# Mutating a helical minibinder against a DUF2384 domain-containing protein

The starting design was a 78-residue, four-helix minibinder that lay with its first two helices against the target, a DUF2384 domain-containing protein from Pseudomonadaceae.

Target sequence: MNVARETSTTALEALAQRVAEQASQAGLSAEAFAVPGTSMTLNELLHAARRAPLLRKRPLVCRALGISERTLRRWLHEPSAHLNPAQGERLLRLIVVSAHAEELFGSGVAAERWLTAPAMGLDRQVPLDLIKDSADYEQLTAFLTRLEYGVYQ

Starting design: SEERYQRRLAVLFAFIKRLIALAIRMVQQSPDPERIVRKVEDFVDDALSPEGIERTADRLEAAGTREAKQEFNLSVLR

Predicted structure:
Amino acid sequence: MNVARETSTTALEALAQRVAEQASQAGLSAEAFAVPGTSMTLNELLHAARRAPLLRKRPLVCRALGISERTLRRWLHEPSAHLNPAQGERLLRLIVVSAHAEELFGSGVAAERWLTAPAMGLDRQVPLDLIKDSADYEQLTAFLTRLEYGVYQ
Amino acid sequence: SEERYQRRLAVLFAFIKRLIALAIRMVQQSPDPERIVRKVEDFVDDALSPEGIERTADRLEAAGTREAKQEFNLSVLR
Repeated sequence: MNVARETSTTALEALAQRVAEQASQAGLSAEAFAVPGTSMTLNELLHAARRAPLLRKRPLVCRALGISERTLRRWLHEPSAHLNPAQGERLLRLIVVSAHAEELFGSGVAAERWLTAPAMGLDRQVPLDLIKDSADYEQLTAFLTRLEYGVYQ
Repeated sequence: SEERYQRRLAVLFAFIKRLIALAIRMVQQSPDPERIVRKVEDFVDDALSPEGIERTADRLEAAGTREAKQEFNLSVLR
């Protein structure tokens, strides 16, 4: 029995309910908020995420997900293609970190430059390479939080 | 304008809803489902904070605005 999976699903469903309530409080109708047709696949979310200028760059997405450009092209053109769970987590981390970095550094260009070059504050590690596993990702997000705190002081 | 602000909020909430749906699927096959929950909750809390709404909506609107402009131009040309 996967109790942790059931508990996690329930938590995410509760989060979705809270988000729907906040949307309603903001005056959004269920229809304006609804996704037409079926639930989004990972392929569809990947297409949606790539509307952000930073995430339109194939080499960046490939490096973050640990895939080739040929594989990414195939996924973007085949609706039935799937990301494995580890790559799905990396996509989620990439979305979160890219949004955070863009806000902190003021533009997508500046965020990309920082994400793809060795960072002194991360012991000269490349931030984009820290998305692949959870421990490195926690290090990256803690660093971004510390920078953000210092910027707003 | 208020209409533009409401459209931006709609795009933001639709994105968050889709992200949560993705996370629910990932939890089914993840070796660490609780970590997925924390990451999604942290992202959503930040994105829906007062400061985060404007920040995140700007990014999502930029991508969606290009598509909306294209649809509008096509409707004019018909």

Residues belong to the binder unless labelled as the target's. Phe13, Ile16, Ile20, Ala23, Ile24 and Val27 of helix 1 followed the target's N-terminal helix, covering a hydrophobic stripe around target Leu12, Leu15 and Val19. Helix 2 added Pro33, Val37, Val40, Val44 and Leu48 alongside. All structures and binding effects here were computed, not measured, and reflect how a structure prediction model judged each interface.

Each mutant was built from, and compared with, the best design so far, called the template.

## p.Gln6Gly and p.Arg59Leu

Gln6 in helix 1 hydrogen-bonded to the backbone of target Ala26, while Arg59 in helix 3 had no stable partner. The mutant ranked about level with the template. In a shifted pose, Gly6 grazed target Leu28 and Leu59 grazed target Arg50, so the hydrogen bond seemed dispensable.

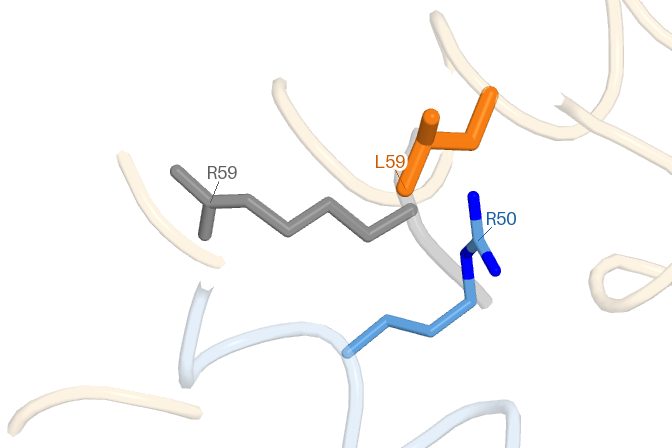
p.Arg59Leu beside target Arg50, with the old side chain gray, the new one orange and the target's residues blue. Throughout, dashed lines are the polar contacts of just the one model drawn; the discussion ignores those that don't recur across predictions.

## p.Ala23Leu and p.Val27Ser

Ala23 rested on target Leu12; Val27 lay against target Arg5 and Ser8, its backbone hydrogen-bonding to that arginine. The predicted effect was negative, and the binder could not be placed reliably. Leucine may have crowded a tight spot, or serine may have offered too little nonpolar surface.

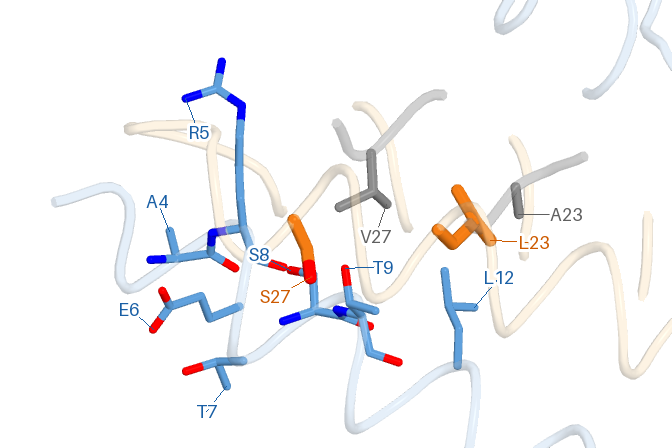
p.Val27Ser and p.Ala23Leu overlaid on the earlier pose, near target Arg5, Ser8 and Leu12.

## p.Ile20Trp and p.Val27Thr

Ile20 nestled among target Leu12, Leu15 and Ala16, with Val27 further along at target Arg5 and Ser8. This mutant was expected to be a weaker binder. Its placement was uncertain; an oversized tryptophan was a plausible cause, though threonine's polarity could also have contributed.

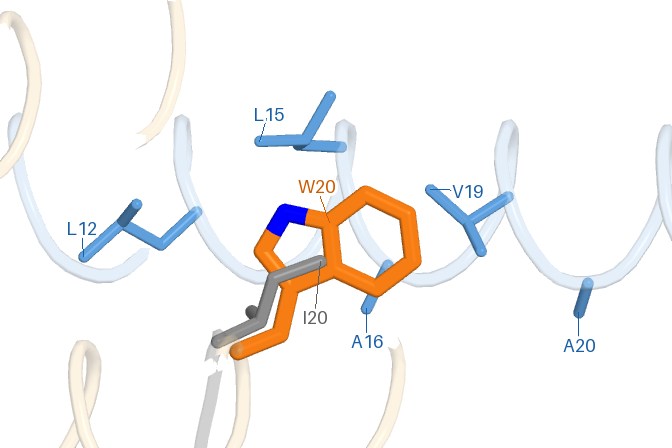
p.Ile20Trp overlaid on the earlier pose, among target Leu12, Leu15, Ala16 and Val19.

## p.Ile16Leu and p.Arg66Leu

Ile16 touched target Val19, whereas Arg66 in helix 4 made no lasting contact. The predicted effect was neutral. The binder moved, leaving Leu16 only brushing target Val19 and Leu66 unengaged, which suggested some tolerance at both sites.

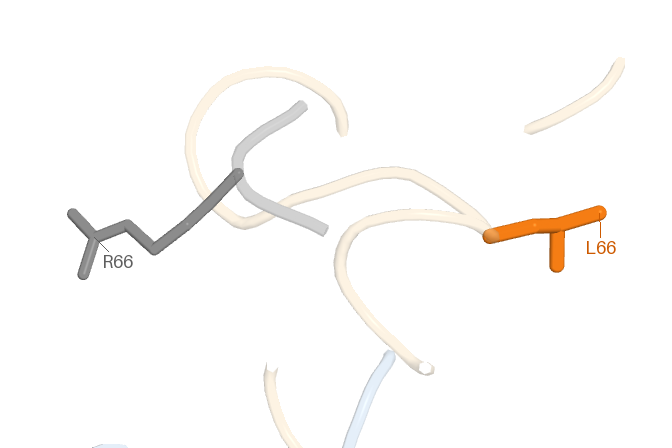
p.Arg66Leu, with no target residue close enough to draw.

## p.Ser30Glu and p.Arg35Val

Ser30, in the loop after helix 1, hydrogen-bonded through its backbone to target Arg5; Arg35 in helix 2 had no regular partner. The modelled interface deteriorated, and no dependable pose emerged. The contacts did not explain this, since glutamate could in principle keep a backbone bond.

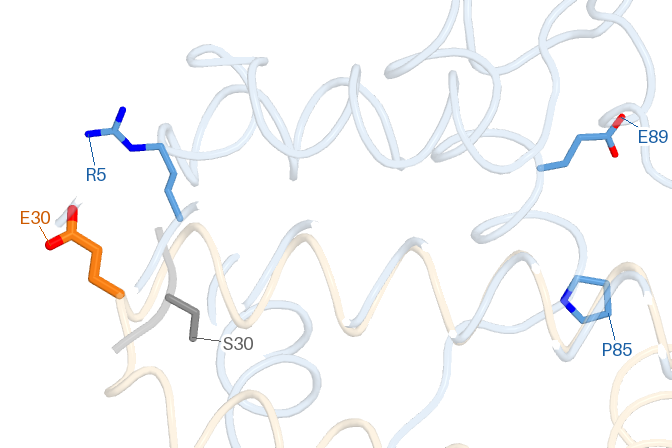
p.Ser30Glu with target Arg5, Pro85 and Glu89.

## p.Lys17Met and p.Val37Leu

Lys17 in helix 1 leaned on target Phe33, and Val37 on target Ser8 and Leu12. The mutant ranked better and became the template. In a shifted pose, Met17 met target Ala16, Val19 and Pro36, while Leu37 additionally reached target Ala11. Uncharged methionine probably suited this nonpolar patch, although neither mutation was tested alone.

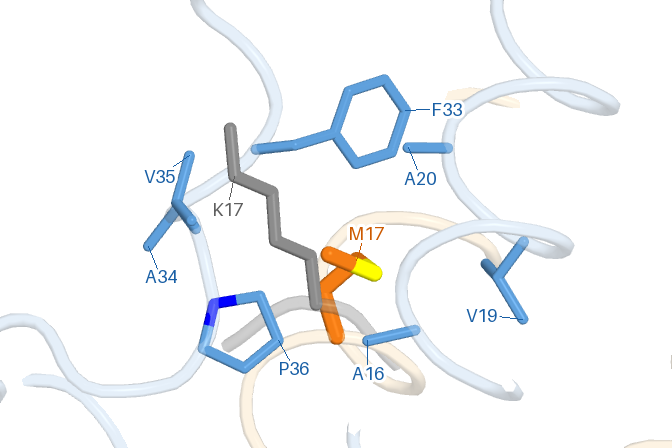
p.Lys17Met among target Ala16, Val19, Phe33 and Pro36.

## p.Met26Arg and p.Glu41Trp

Met26 in helix 1 contacted target Glu89 and Leu92; Glu41 in helix 2 skimmed target Ala11 and Leu15. Predicted binding hardly changed. Trp41 settled onto that pair and Asp45 formed a salt bridge with target Arg18, but Arg26 disengaged and other helix 1 contacts vanished, perhaps cancelling the gains.

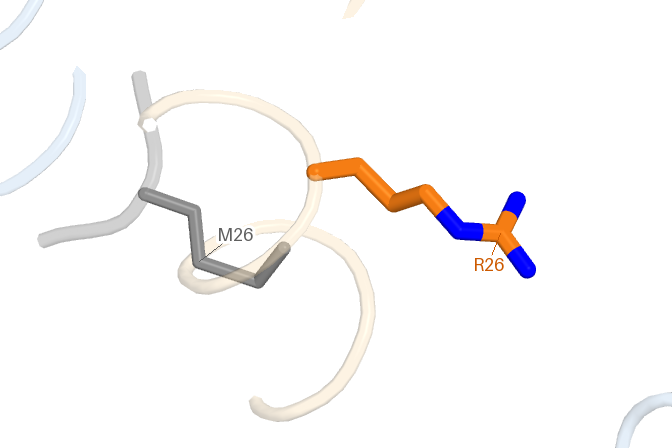
p.Met26Arg, with no target residue within drawing range.

## p.Met17Glu and p.Arg59Ala

Met17 sat against target Ala16, Val19 and Pro36, and Arg59 now touched target Glu102 and Glu103, forming a salt bridge with the former. A weaker binder was predicted, without a trustworthy pose. Burying a carboxylate in a nonpolar patch was probably costly, and losing the salt bridge may have added to it.

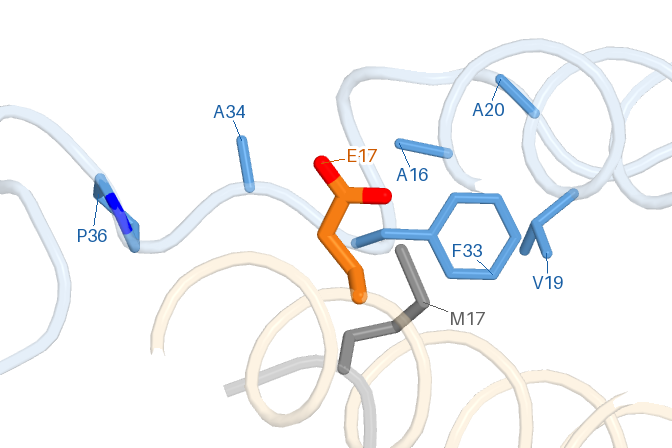
p.Met17Glu among target Ala16, Val19, Phe33 and Pro36.

## p.Gln6Ile and p.Pro33Trp

Gln6 bonded to the backbone of target Ala26, while Pro33 began helix 2 against target Ala4 and Arg5. The mutant ranked far worse and had no well-defined placement. Since position 6 tolerated other changes, the likelier cause was bulky tryptophan replacing a compact proline suited to starting a helix.

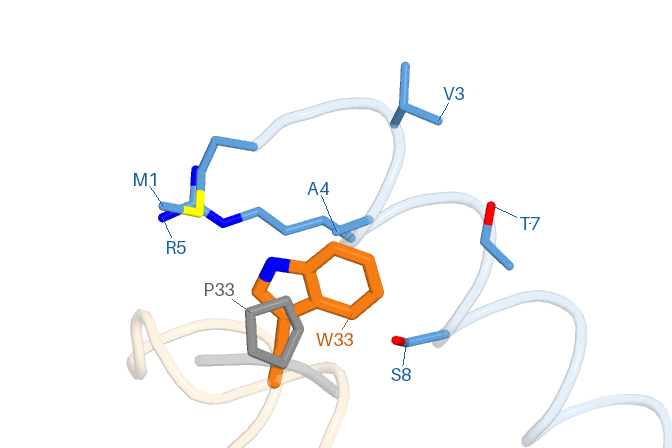
p.Pro33Trp overlaid on the earlier pose, near target Ala4, Arg5 and Ser8.

## p.Ala62Arg and p.Gln70Glu

Neither Ala62 in helix 3 nor Gln70 in helix 4 consistently touched the target. The predicted effect was positive, and both mutations were kept. Glu70 formed a salt bridge with target Arg56, a plausible source of the gain, though the unengaged Arg62 could have acted indirectly.

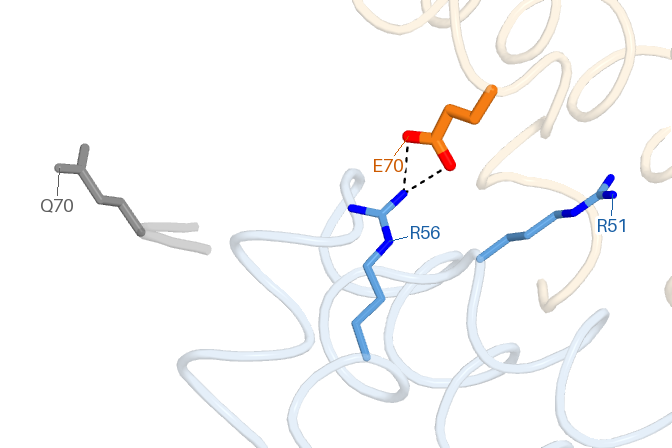
p.Gln70Glu with target Arg51 and Arg56.

## p.Phe13Val and p.Phe72Tyr

Phe13 spread across target Val19, Gln22, Ala23, Leu28 and Phe33; Phe72 in helix 4 lacked a steady partner. The ranking stayed about the same. Val13 retained target Ala23 and Phe33, Tyr72 remained free, and the salt bridges from Glu67 and Glu70 to target Arg56 disappeared. A smaller hydrophobic residue apparently sufficed at position 13.

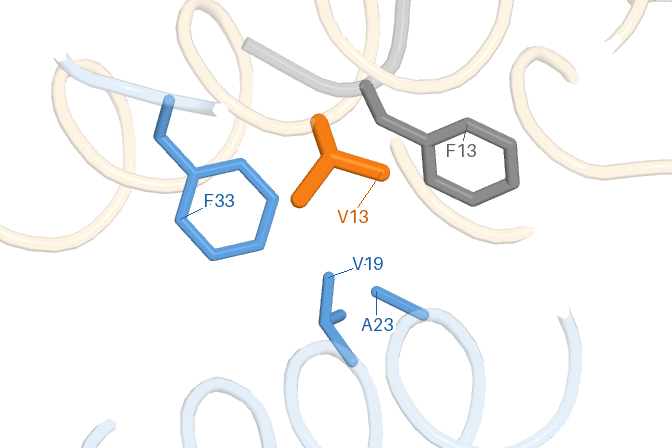
p.Phe13Val with target Val19, Ala23 and Phe33.

## p.Leu48Gln and p.Arg59His

Leu48 lay on target Val19 and Gln22, while Arg59 only grazed target Glu102 and Gly106. Together the mutations made the modelled interface deteriorate. Gln48 hydrogen-bonded to target Gln22 but left target Val19, and His59 found no partner. The polar bond may not have repaid the lost hydrophobic packing.

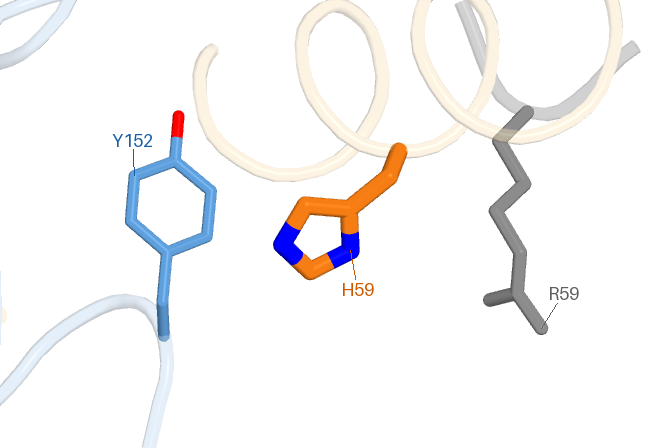
p.Arg59His with target Tyr152.

## p.Ile20Leu and p.Glu67Phe

Ile20 contacted target Leu12, Leu15 and Ala16, and Glu67 in helix 4 paired with target Arg56. The mutant was expected to bind more weakly. Leu20 slid from target Leu12 toward target Val19, Phe67 made no lasting contact, and Glu70 also lost its salt bridge. Either altered branching or lost charge pairing could have been responsible.

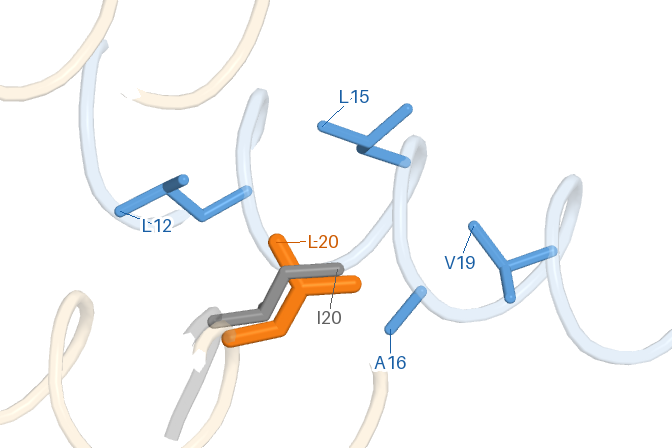
p.Ile20Leu among target Leu12, Leu15, Ala16 and Val19.

## p.Gln6Tyr and p.Arg59Tyr

Gln6 lightly touched target Ala26, Gly27 and Leu28, as Arg59 did target Glu102 and Gly106. The predicted effect was negligible. Tyr6 reached target Leu28, and Tyr59 target Leu46 and Arg50, but the pose changed and the bridges to target Arg56 broke, possibly an even trade.

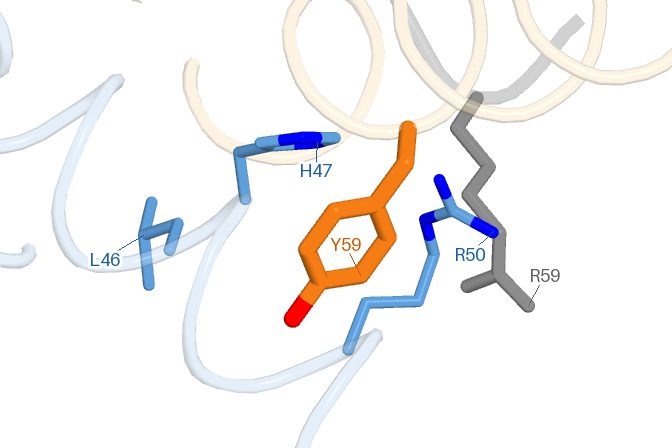
p.Arg59Tyr with target Leu46, His47 and Arg50.

## p.Leu19Ala and p.Leu77Phe

Leu19 in helix 1 pressed against target Leu92, while Leu77 in helix 4 had no persistent contact. This pair ranked worse. Ala19 scarcely reached target Leu92 and Phe77 gained no partner, so lost packing was one possible cause, and disturbance of the binder's own fold another.

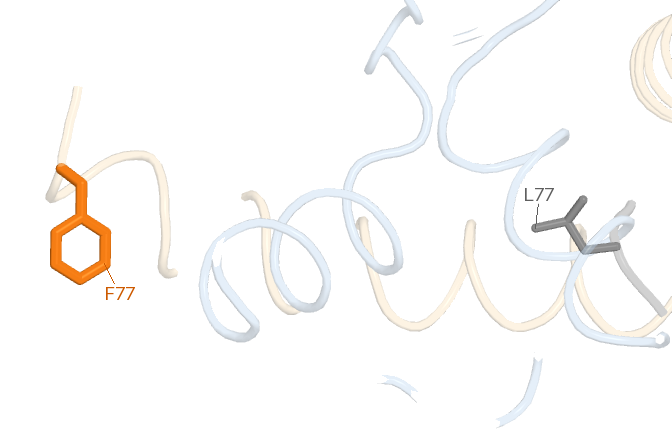
p.Leu77Phe, with no target residue near enough to show.

## p.Gln29Tyr and p.Asn73Leu

Gln29, ending helix 1, brushed target Arg5 and Pro85; Asn73 in helix 4 was unengaged. The modelled interface improved greatly, making this the template. In a shifted pose, Tyr29 lay against target Leu55 and Leu76, hydrogen-bonded to the backbones of target Leu55 and Arg56, and bonded through its own backbone to target Trp75. Leu73 stayed out of contact, so tyrosine's ring and hydroxyl were the likelier, though unproven, explanation.

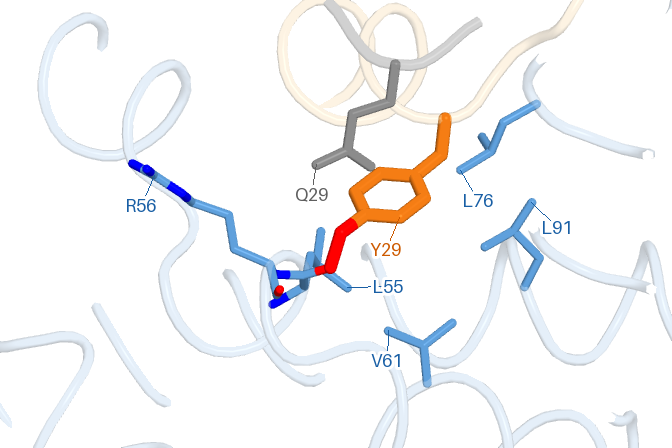
p.Gln29Tyr among target Leu55, Arg56 and Leu76.

## p.Ile24Glu and p.Leu77Lys

Ile24 sat among target Leu12, Ala49 and Arg50, and Leu77 just reached target Leu92. The predicted effect was strongly negative. Glu24 kept only target Leu12, Lys77 met target Tyr149 and Tyr152, and Met17 and Ala21 lost contacts. A charge on the hydrophobic face probably hurt, though the lysine could have shared the blame.

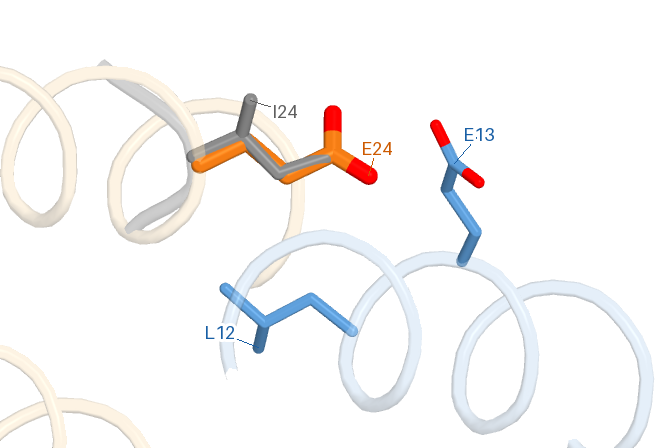
p.Ile24Glu beside target Leu12 and Glu13.

## p.Ala21Tyr and p.Arg25Asn

In helix 1, Ala21 touched target Leu45, while Arg25 lay along target Ala49, Leu55, Ile95 and Ala99 and paired with target Glu102. The mutant ranked much like the template. Tyr21 met target Thr38 and Asn25 disengaged; new contacts from Met26 to target Val96 and from Tyr29 to target Glu89 and Leu92 may have compensated.

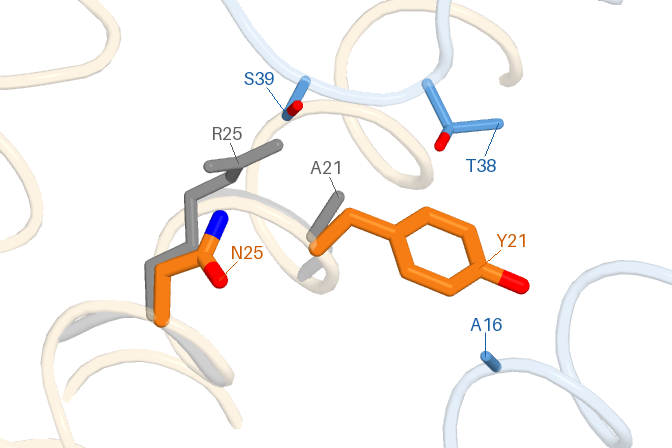
p.Arg25Asn and p.Ala21Tyr with target Ala16, Thr38 and Ser39.

## p.Leu37Val and p.Ala57Met

Leu37 covered target Ser8, Ala11 and Leu12; Ala57 in helix 3 had no stable contact. The mutant was expected to be a stronger binder and became the template. The restored Val37 kept target Ser8 and Leu12, and Met57 stayed off the target. These local contacts did not explain the gain, which may have come from a shift that let Arg25 hydrogen-bond to the backbone of target Met40.

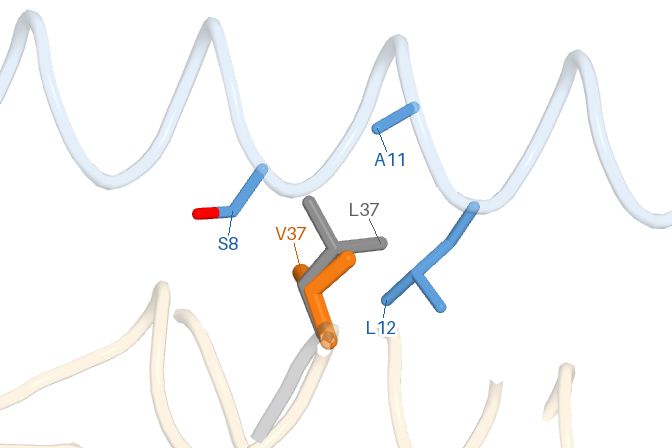
p.Leu37Val with target Ser8, Ala11 and Leu12.

## The final design

That last mutant was the best overall, ranking far better than the start with a confidently predicted interface. It carried p.Lys17Met, p.Gln29Tyr, p.Ala57Met, p.Ala62Arg, p.Gln70Glu and p.Asn73Leu.

Final sequence: SEERYQRRLAVLFAFIMRLIALAIRMVQYSPDPERIVRKVEDFVDDALSPEGIERTMDRLERAGTREAKEEFLLSVLR

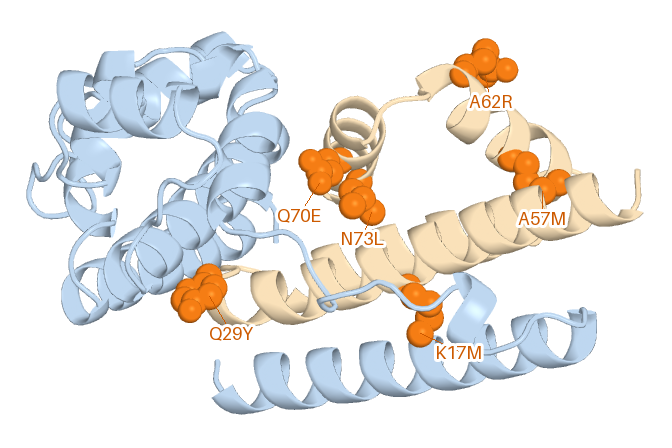
The whole final complex, with the target pale blue, the binder pale orange and side chains that differ from the start as orange spheres.

## What this target wanted from a binder

The predictions favored a closely fitting nonpolar face along target Leu12, Leu15, Ala16 and Val19. Met17, Ile20, Ala23, Ile24 and Val27 supplied it, supported by Val37, Val40 and Val44, while positions 13 and 16 accepted other hydrophobic side chains.

They also favored tyrosine at position 29, which finally rested on target Glu89, Leu92 and Arg93. At the edge, Arg35 and Lys39 complemented target Glu103, and Arg78 target Glu102. Such outer contacts looked less dependable than the nonpolar face: Glu70 arrived pairing with target Arg56 but ended beside the like-charged target Glu44.

Because mutations came in pairs, what to avoid remained an inference. The predictions disfavored mutants with acidic residues at 17, 24 or 30, polar ones at 27 or 48, extra bulk at 23 or 33, a shortened side chain at 19, or a reshaped one at 20.